# Fitting a minibinder to a YCII-related domain

The surface our binder covers belongs to a YCII-related domain-containing protein from Bacteroidota. It consists of a helical stretch, where greasy side chains sit among polar and charged ones, together with a neighboring strand and loops.

The target sequence: MKKLLIILLLFSGMLAQAQKEDREMTYKEGDVEFHMKMFYMLIFIRGDQSEEFSEKQLFDMQNEHLAHINEMAEAGAVLMAGPFGGDGEKRGILIFDVDTEAEVVEWMKGDPFIQNGRLTYEIHSWWTEKGKCLF

The starting 90-residue minibinder: SRRFILFFPRNFDGNDNPDLILEISRDDDGPDYDLSATKREDDGEYSEPKTYNFNDDDDELVDIATATLDGEDYYVLFDPKTKRLELEER

In silico complex, binder last:
């Protein structure tokens, strides 16, 4: 009884810490230390509603879509954005530096392509090494 | 510094390689933004980036590209105050 209760408490503590988004960890591989941080990767996915708009209407919606992404970047919520090349279902990504997936969902309510169904998305936890740069 | 890259695809549904690549960045130490614009040329190659420096008080529109939408030709202008694109006929 007492050992089972301790196991349940530890498991509950692990779940709470995971839900608090323990987004940093360090692990060793041999003599090398890796300092890791988790970000949320949002993948934009093609929705069904593109055929109802003129090119000028699409330009205006694209402008607002990009303005909202810039707003998130200026707030420090989005660190990177970019489209995928090619003609696939996945259209692009955002990298979020926020504490919870729910915060990503809340931010995305302001995207006009999400609002009108032209895009949808999926969210993934994405771990990478701190201090690495693409450029 | 904070950097953000925006893409503006020709068909505006994101299916093709972009015709216009925009980057908006801000140095940590300064009040200014940089807009870097790279366009796709007629031969399919991307141009050298052109950089435009702005601050929050600038309101002069900057001609950065052209587009044909619904059979009409436009200048694509960047508004530094709103950080949005605008269209001007011909």
């Amino acid at each position: 009884m007492k050992k089972l209760l301790i196991i349940l408490l530890l498991f509950s503590g692990m779940l709470a810490q995971a839900q608090k988004e323990d987004r940093e960890m360090t692990y060793k591989e041999g003599d090398v230390e890796f300092h890791m941080k988790m970000f949320y990767m949002l993948i934009f996915i093609r929705g069904d509603q593109s055929e109802e708009f003129s090119e000028k209407q699409l330009f205006d919606m694209q402008n607002e879509h990009l303005a909202h992404i810039n707003e998130m970047a200026e707030a420090g919520a989005v660190l990177m954005a970019g489209p995928f090349g090619g003609d696939g279902e996945k259209r692009g990504i955002l990298i979020f530096d926020v504490d919870t997936e729910a915060e990503v969902v809340e931010w995305m309510k302001g995207d006009p392509f999400i609002q009108n169904g032209r895009l949808t998305y999926e969210i993934h936890s994405w771990w990478t090494e701190k201090g690495k740069c693409l450029f | 510094s904070r950097r953000f890259i925006l893409f503006f695809p020709r068909n505006f549904d994101g299916n093709d390689n972009p015709d216009l690549i925009l980057e908006i960045s801000r140095d940590d130490d300064g009040p200014d933004y940089d807009l870097s614009a790279t366009k796709r040329e007629d031969d399919g190659e991307y141009s050298e980036p052109k950089t435009y420096n702005f601050n929050d008080d600038d309101d002069e529109l900057v001609d950065i590209a052209t587009a044909t939408l619904d059979g009409e030709d436009y200048y694509v202008l960047f508004d530094p105050k709103t950080k949005r694109l605008e269209l001007e006929e011909r």

Every structure and outcome here is a computed prediction, untested at the bench. Each step mutates the running best, which is initially the starting design. Mutations are always in the binder, and target residues are identified as such.

## Step 1

Phe4, on the binder's first strand, rests against target Ala73, while Leu69, on the fifth, lies against target Glu55 and Phe59. What does Phe4→Met + Leu69→Met do to binding?

Result: Essentially no predicted effect, so the starting design stays.

The pose shifts. Met69 keeps both partners, while Met4 only grazes target Asn70. Flexible, nonpolar methionine seems a passable substitute for this leucine.

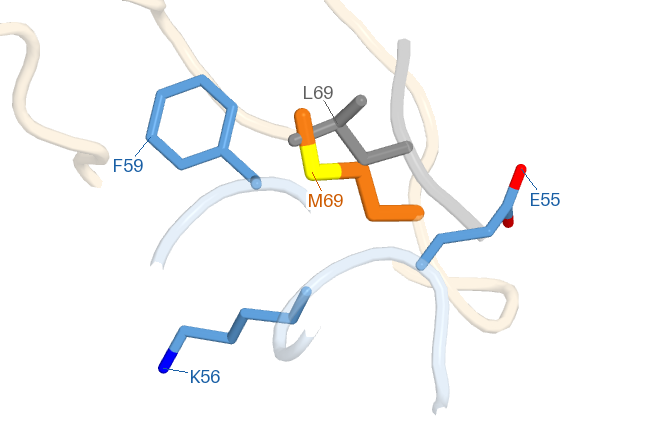
Leu69→Met beside target Glu55, Lys56 and Phe59, with the old side chain gray, the new one orange and target residues blue. Only one of the repeated predictions is pictured each time, with dashes for its possible hydrogen bonds; the discussion ignores those that don't recur across predictions.

## Step 2

Again take Phe4, against target Ala73, and Leu69, against target Glu55 and Phe59. Should we expect Phe4→Ile + Leu69→Arg to boost binding?

Result: No, expect a steep decline.

The binder can no longer be placed reliably, leaving no contacts to inspect. A charge at a greasy contact is a plausible cause, though Ile4 may contribute.

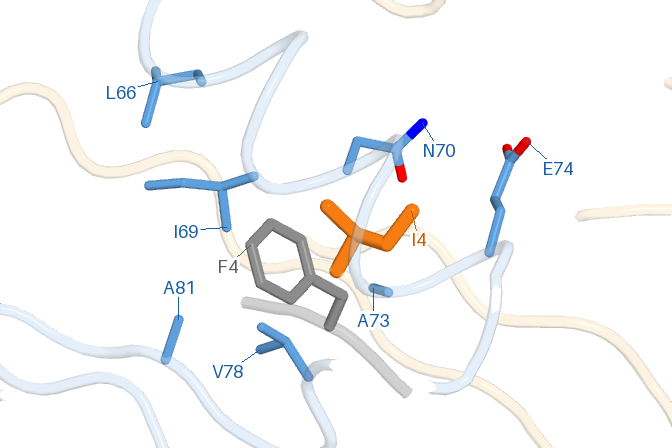
Phe4→Ile, overlaid on the earlier pose, near target Asn70, Ala73 and Glu74.

## Step 3

Next to Leu69 and its contact with target Phe59, the binder's loop residue Asp70 hydrogen-bonds to the backbone of target Glu55 and Lys56. Does Leu69→Tyr + Asp70→His make the binder stickier?

Result: No, it is predicted to be far less sticky.

No dependable complex emerges. Two rings may crowd this corner, and histidine may poorly replace a carboxylate that accepts backbone hydrogen bonds.

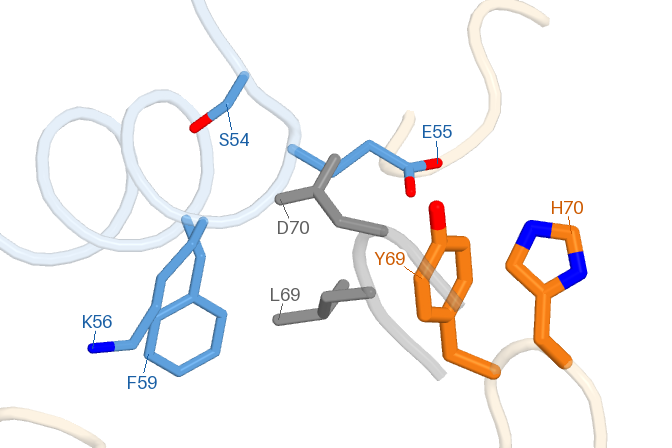
Leu69→Tyr + Asp70→His, overlaid on the earlier pose, with target Ser54, Glu55, Lys56 and Phe59.

## Step 4

Leu6, on the first strand, touches target Leu66. Phe12, in the following loop, meets target Leu58, Phe59 and Gln62. How does Leu6→Glu + Phe12→Met affect binding?

Result: Hardly at all in the prediction, and neither mutation is kept.

In a shifted pose, Glu6 meets target Pro83 and Met12 has no lasting partner. A new salt bridge from binder Arg3 to target Glu74 may offset the lost packing.

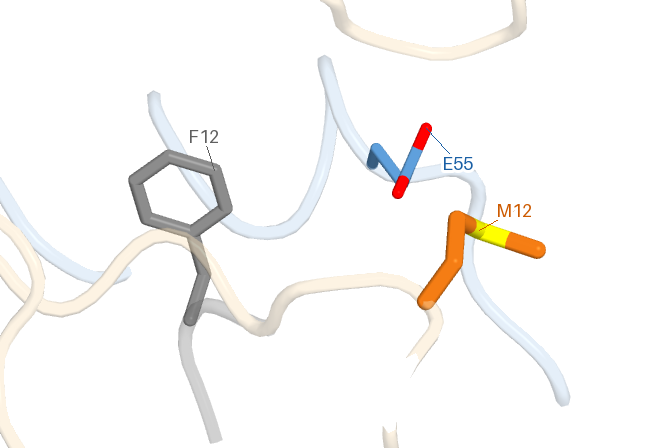
Phe12→Met near target Glu55, with the old binder overlaid on the new pose.

## Step 5

Arg10, on the first strand, has no steady partner, and Tyr33, on the third, only brushes target Glu74. Should we expect a boost from Arg10→Phe + Tyr33→Asn?

Result: Yes, a boost is predicted, and this becomes the running best.

The binder resettles with Phe10 against target Phe59, Gln62, Asn63 and Leu66, while binder Phe4 reaches target Leu79. Asn33 makes no stable contact, so the ring covering the helical face is the likelier cause, though neither mutation is tried alone.

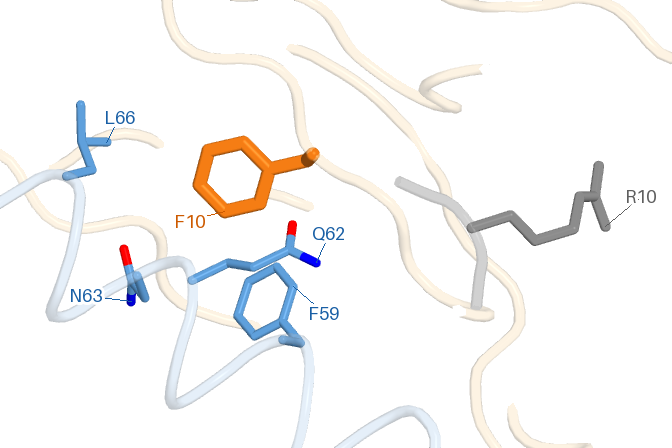
Arg10→Phe with target Phe59, Gln62, Asn63 and Leu66, the old binder overlaid on the new pose.

## Step 6

Two binder loop residues make only glancing contact, Asp13 with target Glu55 and Thr82 with target Ala67. Does Asp13→Ile + Thr82→Leu make the binder stickier?

Result: No, it is modelled as less sticky.

Neither greasy side chain finds a real seat, and binder Phe4 and Leu6 lose packing along the target strand. That indirect loss may explain the decline.

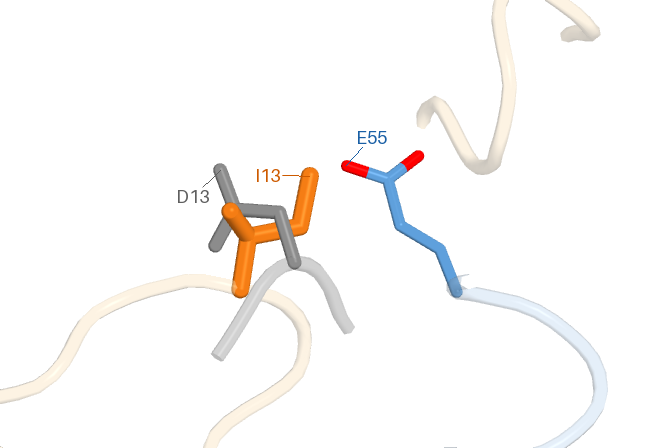
Asp13→Ile beside target Glu55.

## Step 7

Arg26, on the second strand, forms a salt bridge with target Glu74, and Leu69 still leans on target Glu55 and Phe59. What does Arg26→Ser + Leu69→Tyr do to binding?

Result: It severely impairs predicted binding.

The binder's placement becomes uncertain. Serine cannot form the salt bridge, but Tyr69 is also suspect, having fared as badly alongside a different mutation.

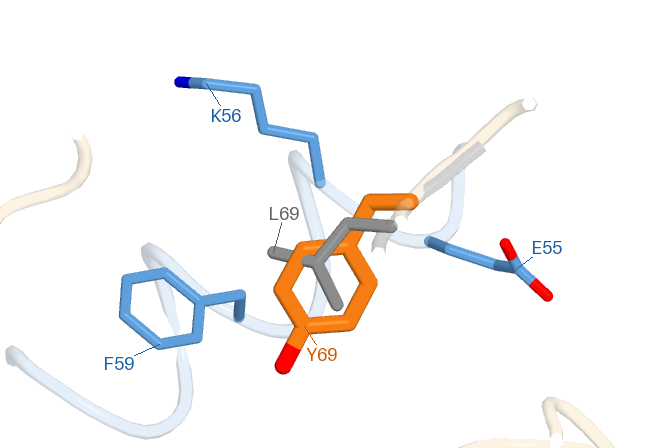
Leu69→Tyr with target Glu55, Lys56 and Phe59.

## Step 8

Phe10 covers the target helix, while Asp70 hydrogen-bonds to target Ser54 and the backbone just beyond. Should we expect Phe10→Gly + Asp70→Glu to boost binding?

Result: No, expect a decline.

The pose moves, and Gly10 scarcely reaches target Gln62. Glu70 keeps some hydrogen bonds but loses its packing and its bond to the backbone of target Glu55. Both the missing ring and the longer acid may cost something.

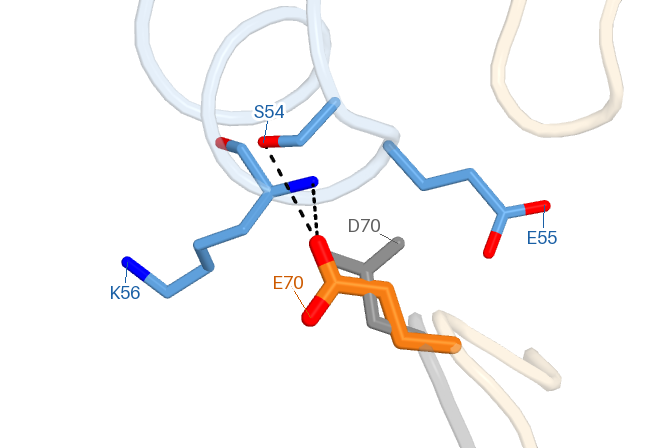
Asp70→Glu with target Ser54, Glu55 and Lys56.

## Step 9

Ile24, on the second strand, skims target Leu66 and Asn70, and Leu69 sits against target Glu55 and Phe59. Is the binder stickier with Ile24→Asn + Leu69→Asn?

Result: No, it is computed to be much less sticky.

There is no trustworthy pose to read. Asparagine is close to leucine in size but polar, so lost hydrophobic contact is a reasonable guess.

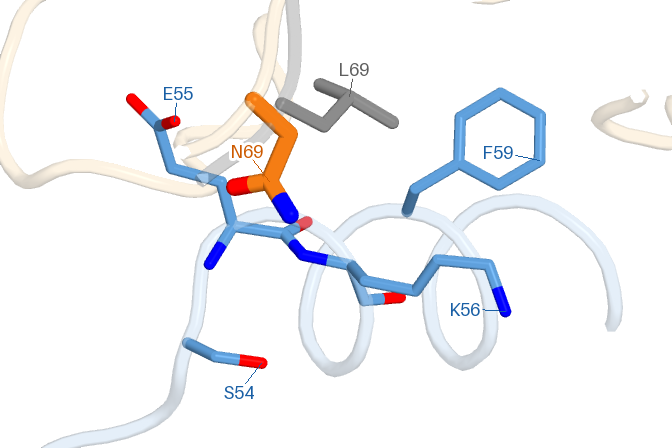
Leu69→Asn, overlaid on the earlier pose, near target Glu55, Lys56 and Phe59.

## Step 10

In a binder loop, Asp16 pairs with target Arg46 but lies near the like-charged target Asp87. Asp70 holds the backbone of target Glu55 and Lys56. How does Asp16→Arg + Asp70→Thr affect binding?

Result: It impairs predicted binding.

In a shifted pose, Arg16 pairs with target Asp87 but approaches target Arg46, apparently trading one repulsion for another. Thr70 retains only a hydrogen bond from its own backbone to target Glu55, which probably loosens that end.

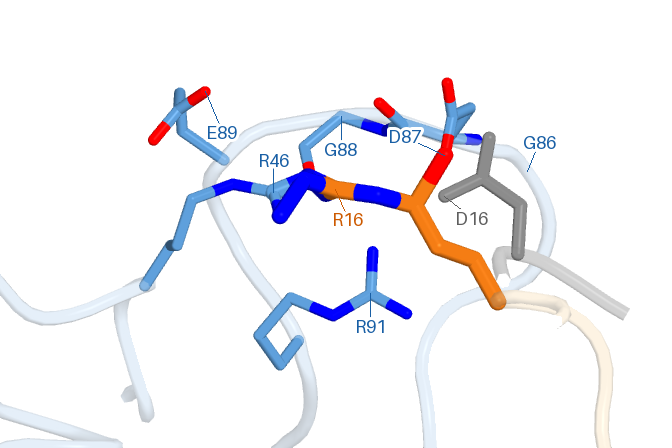
Asp16→Arg among target Arg46, Asp87 and Arg91.

## Step 11

Ile24 lightly touches target Leu66 and Asn70, while Leu87, on the seventh strand, presses against target Lys56 and Phe59. Should we expect a boost from Ile24→Thr + Leu87→Gln?

Result: No, expect weaker binding.

Gln87 keeps the same neighbors, Thr24 has none that last, and the pose shifts. A polar amide probably suits target Phe59 less well than leucine, though first-strand contacts also rearrange.

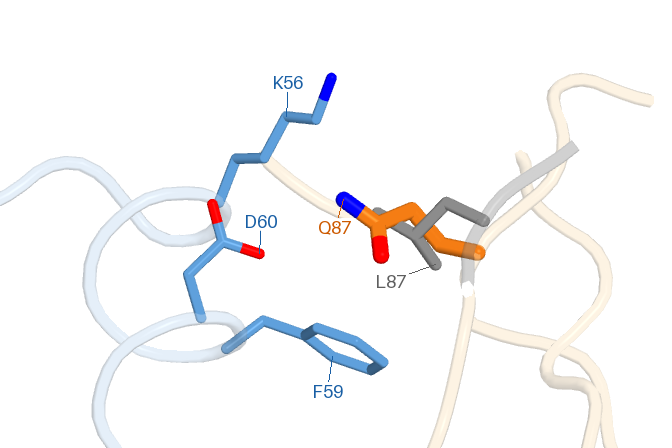
Leu87→Gln with target Lys56, Phe59 and Asp60.

## Step 12

Phe4 rests on target Leu79, and Asp16 has its salt bridge to target Arg46. Does Phe4→Leu + Asp16→Asn make the binder stickier?

Result: No, less sticky, by prediction.

Leu4 only grazes target Ala73 and Leu79. Asn16 stays against target Asp87 but gives up the salt bridge. Either loss could matter, as could the reduced packing of binder Leu6.

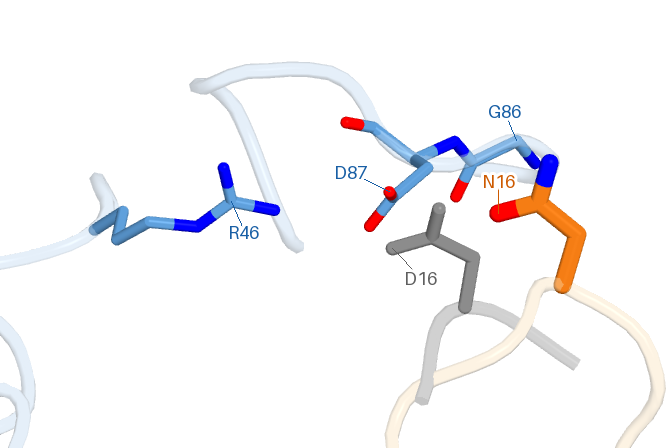
Asp16→Asn with target Arg46, Gly86 and Asp87.

## Step 13

Phe10 lies across target Phe59, Gln62, Asn63 and Leu66, and the backbone of its loop neighbor Asn11 bonds to target Gln62. What does Phe10→Asn + Asn11→Ser do to binding?

Result: Predicted binding suffers.

The pose shifts, and neither new residue holds a contact. Both replacements of Phe10 have now accompanied a decline, supporting the inference that its ring matters.

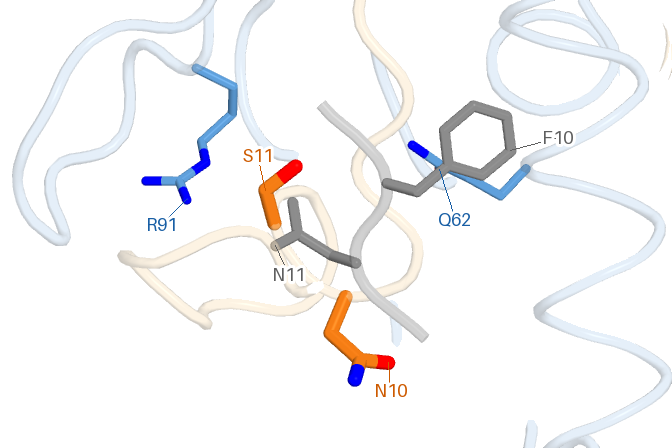
Phe10→Asn + Asn11→Ser with target Gln62 and Arg91, the old binder overlaid on the new pose.

## Step 14

Along the first strand, Phe4 touches target Leu79 and Pro9 touches target Pro83. Should we expect Phe4→Trp + Pro9→Glu to boost binding?

Result: Yes, expect a large boost. This becomes the running best.

Trp4 spans target Ala73 and Leu79. Glu9 stays against target Pro83, and its backbone now hydrogen-bonds to target Gln62. Binder Ile5 gains packing on target Met80, although binder Asp16 loses its bridge to target Arg46. The broader ring may better fill the space between helix and strand, while removing proline frees a backbone amide and may relax the binder's strand. We cannot divide the credit.

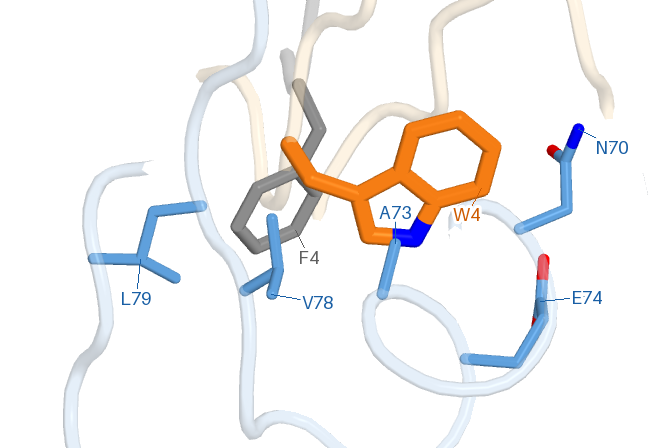
Phe4→Trp among target Asn70, Ala73, Glu74 and Leu79.

## Step 15

Glu9 now contacts target Gln62 and Pro83, and Leu22, on the second strand, just reaches target Leu66. Does Glu9→Arg + Leu22→Met make the binder stickier?

Result: No, it is predicted to be far less sticky.

Arg9 loses the bond to target Gln62 and gains one to the backbone of target Phe84, while Met22 has no steady partner. Positive charge near target Arg91 may be unwelcome, but the contacts do not explain so large a fall.

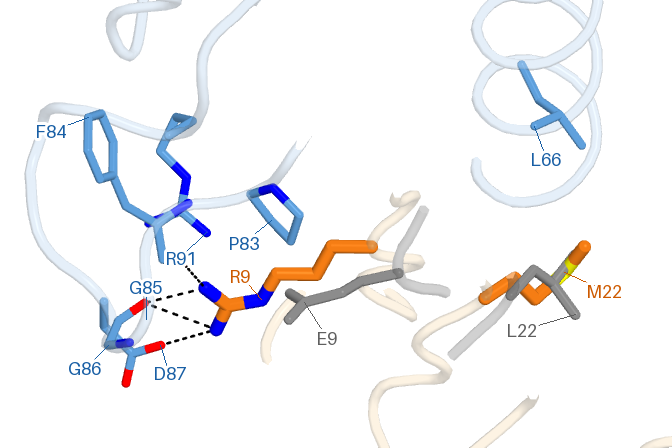
Glu9→Arg + Leu22→Met with target Leu66, Pro83, Phe84 and Arg91.

## Step 16

Leu6 nestles among target Ile69, Asn70, Ala73, Met80 and Ala81, while Asn11 now has no lasting contact. How does Leu6→Ile + Asn11→Ser affect binding?

Result: It improves predicted binding, giving a new running best.

Ile6 sits against target Ile69, Ala73 and Ala81, and the backbone of Ser11 bonds to target Gln62. Binder Trp4 gains a hydrogen bond to target Glu74, and binder Phe8 meets target Gln62 and His65. Isoleucine favors strands and may steady this one. Ser11 may help too, though in step 13, without Phe10, it found no partner.

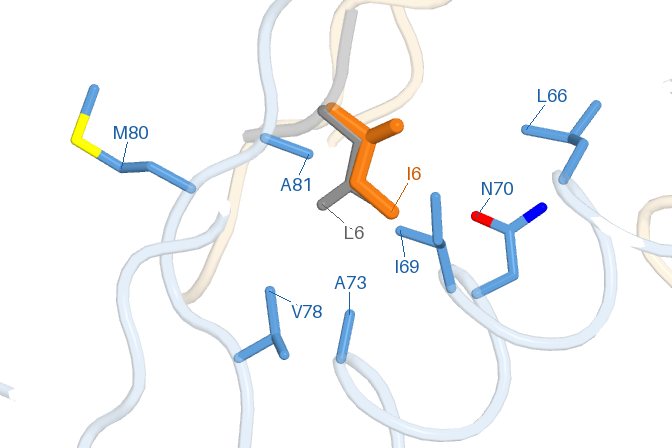
Leu6→Ile among target Ile69, Ala73, Met80 and Ala81.

## Step 17

On the first strand, Arg3 brushes target Glu74 and Leu79, and Ile6 is tucked against target Ile69, Ala73 and Ala81. Should we expect a boost from Arg3→Tyr + Ile6→Lys?

Result: No, expect a sharp decline.

Tyr3 reaches target Ala73, but binder Trp4 loses its hold on target Ala73 and Glu74. Lys6 makes only a backbone bond with target Ala81, and its charge probably suits this nonpolar site poorly. Glu6 was tolerated in step 4, but in an earlier design that shifted its pose.

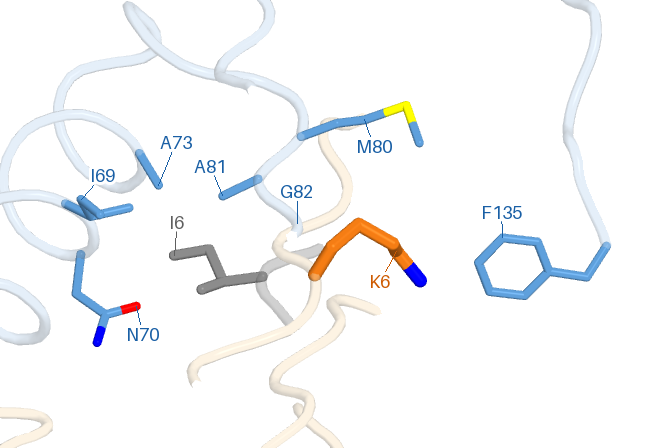
Ile6→Lys with target Ile69, Ala73, Met80 and Ala81.

## What this target wants

The overall best comes from step 16 and is predicted to bind far better than the start. It carries Phe4→Trp + Leu6→Ile + Pro9→Glu + Arg10→Phe + Asn11→Ser + Tyr33→Asn.

Its sequence: SRRWIIFFEFSFDGNDNPDLILEISRDDDGPDNDLSATKREDDGEYSEPKTYNFNDDDDELVDIATATLDGEDYYVLFDPKTKRLELEER

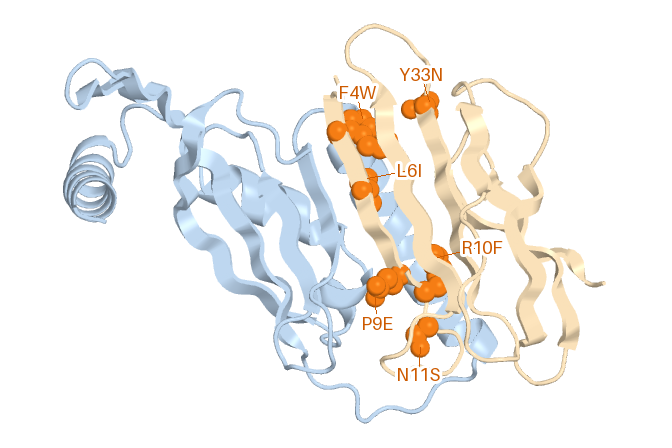
The final complex, with the target pale blue, the binder pale orange and side chains that differ from the start as orange spheres.

The predictions favor a binder whose first strand pairs with the target's, here through the backbones of binder Ile5 and Phe7 and target Leu79 and Ala81. Along that binder strand, they favor a broad aromatic at position 4, a branched hydrophobic residue at 6, glutamate over proline or arginine at 9, and rings at 8 and 10 to cover the target helix.

Around target Phe59, they favor keeping binder Leu69, Leu85 and Leu87, with methionine tolerated at 69. Short acids at binder positions 70 and 16 reach the target backbone and target arginines respectively, while binder Arg26 pairs with target Glu74.

Because mutations come in pairs, each single-position preference remains an inference. With that caution, the predictions argue against aromatic, polar or charged residues at binder position 69, removing the ring at 10, positive charge at 6 or 9, and greasy loop residues with nothing to rest against.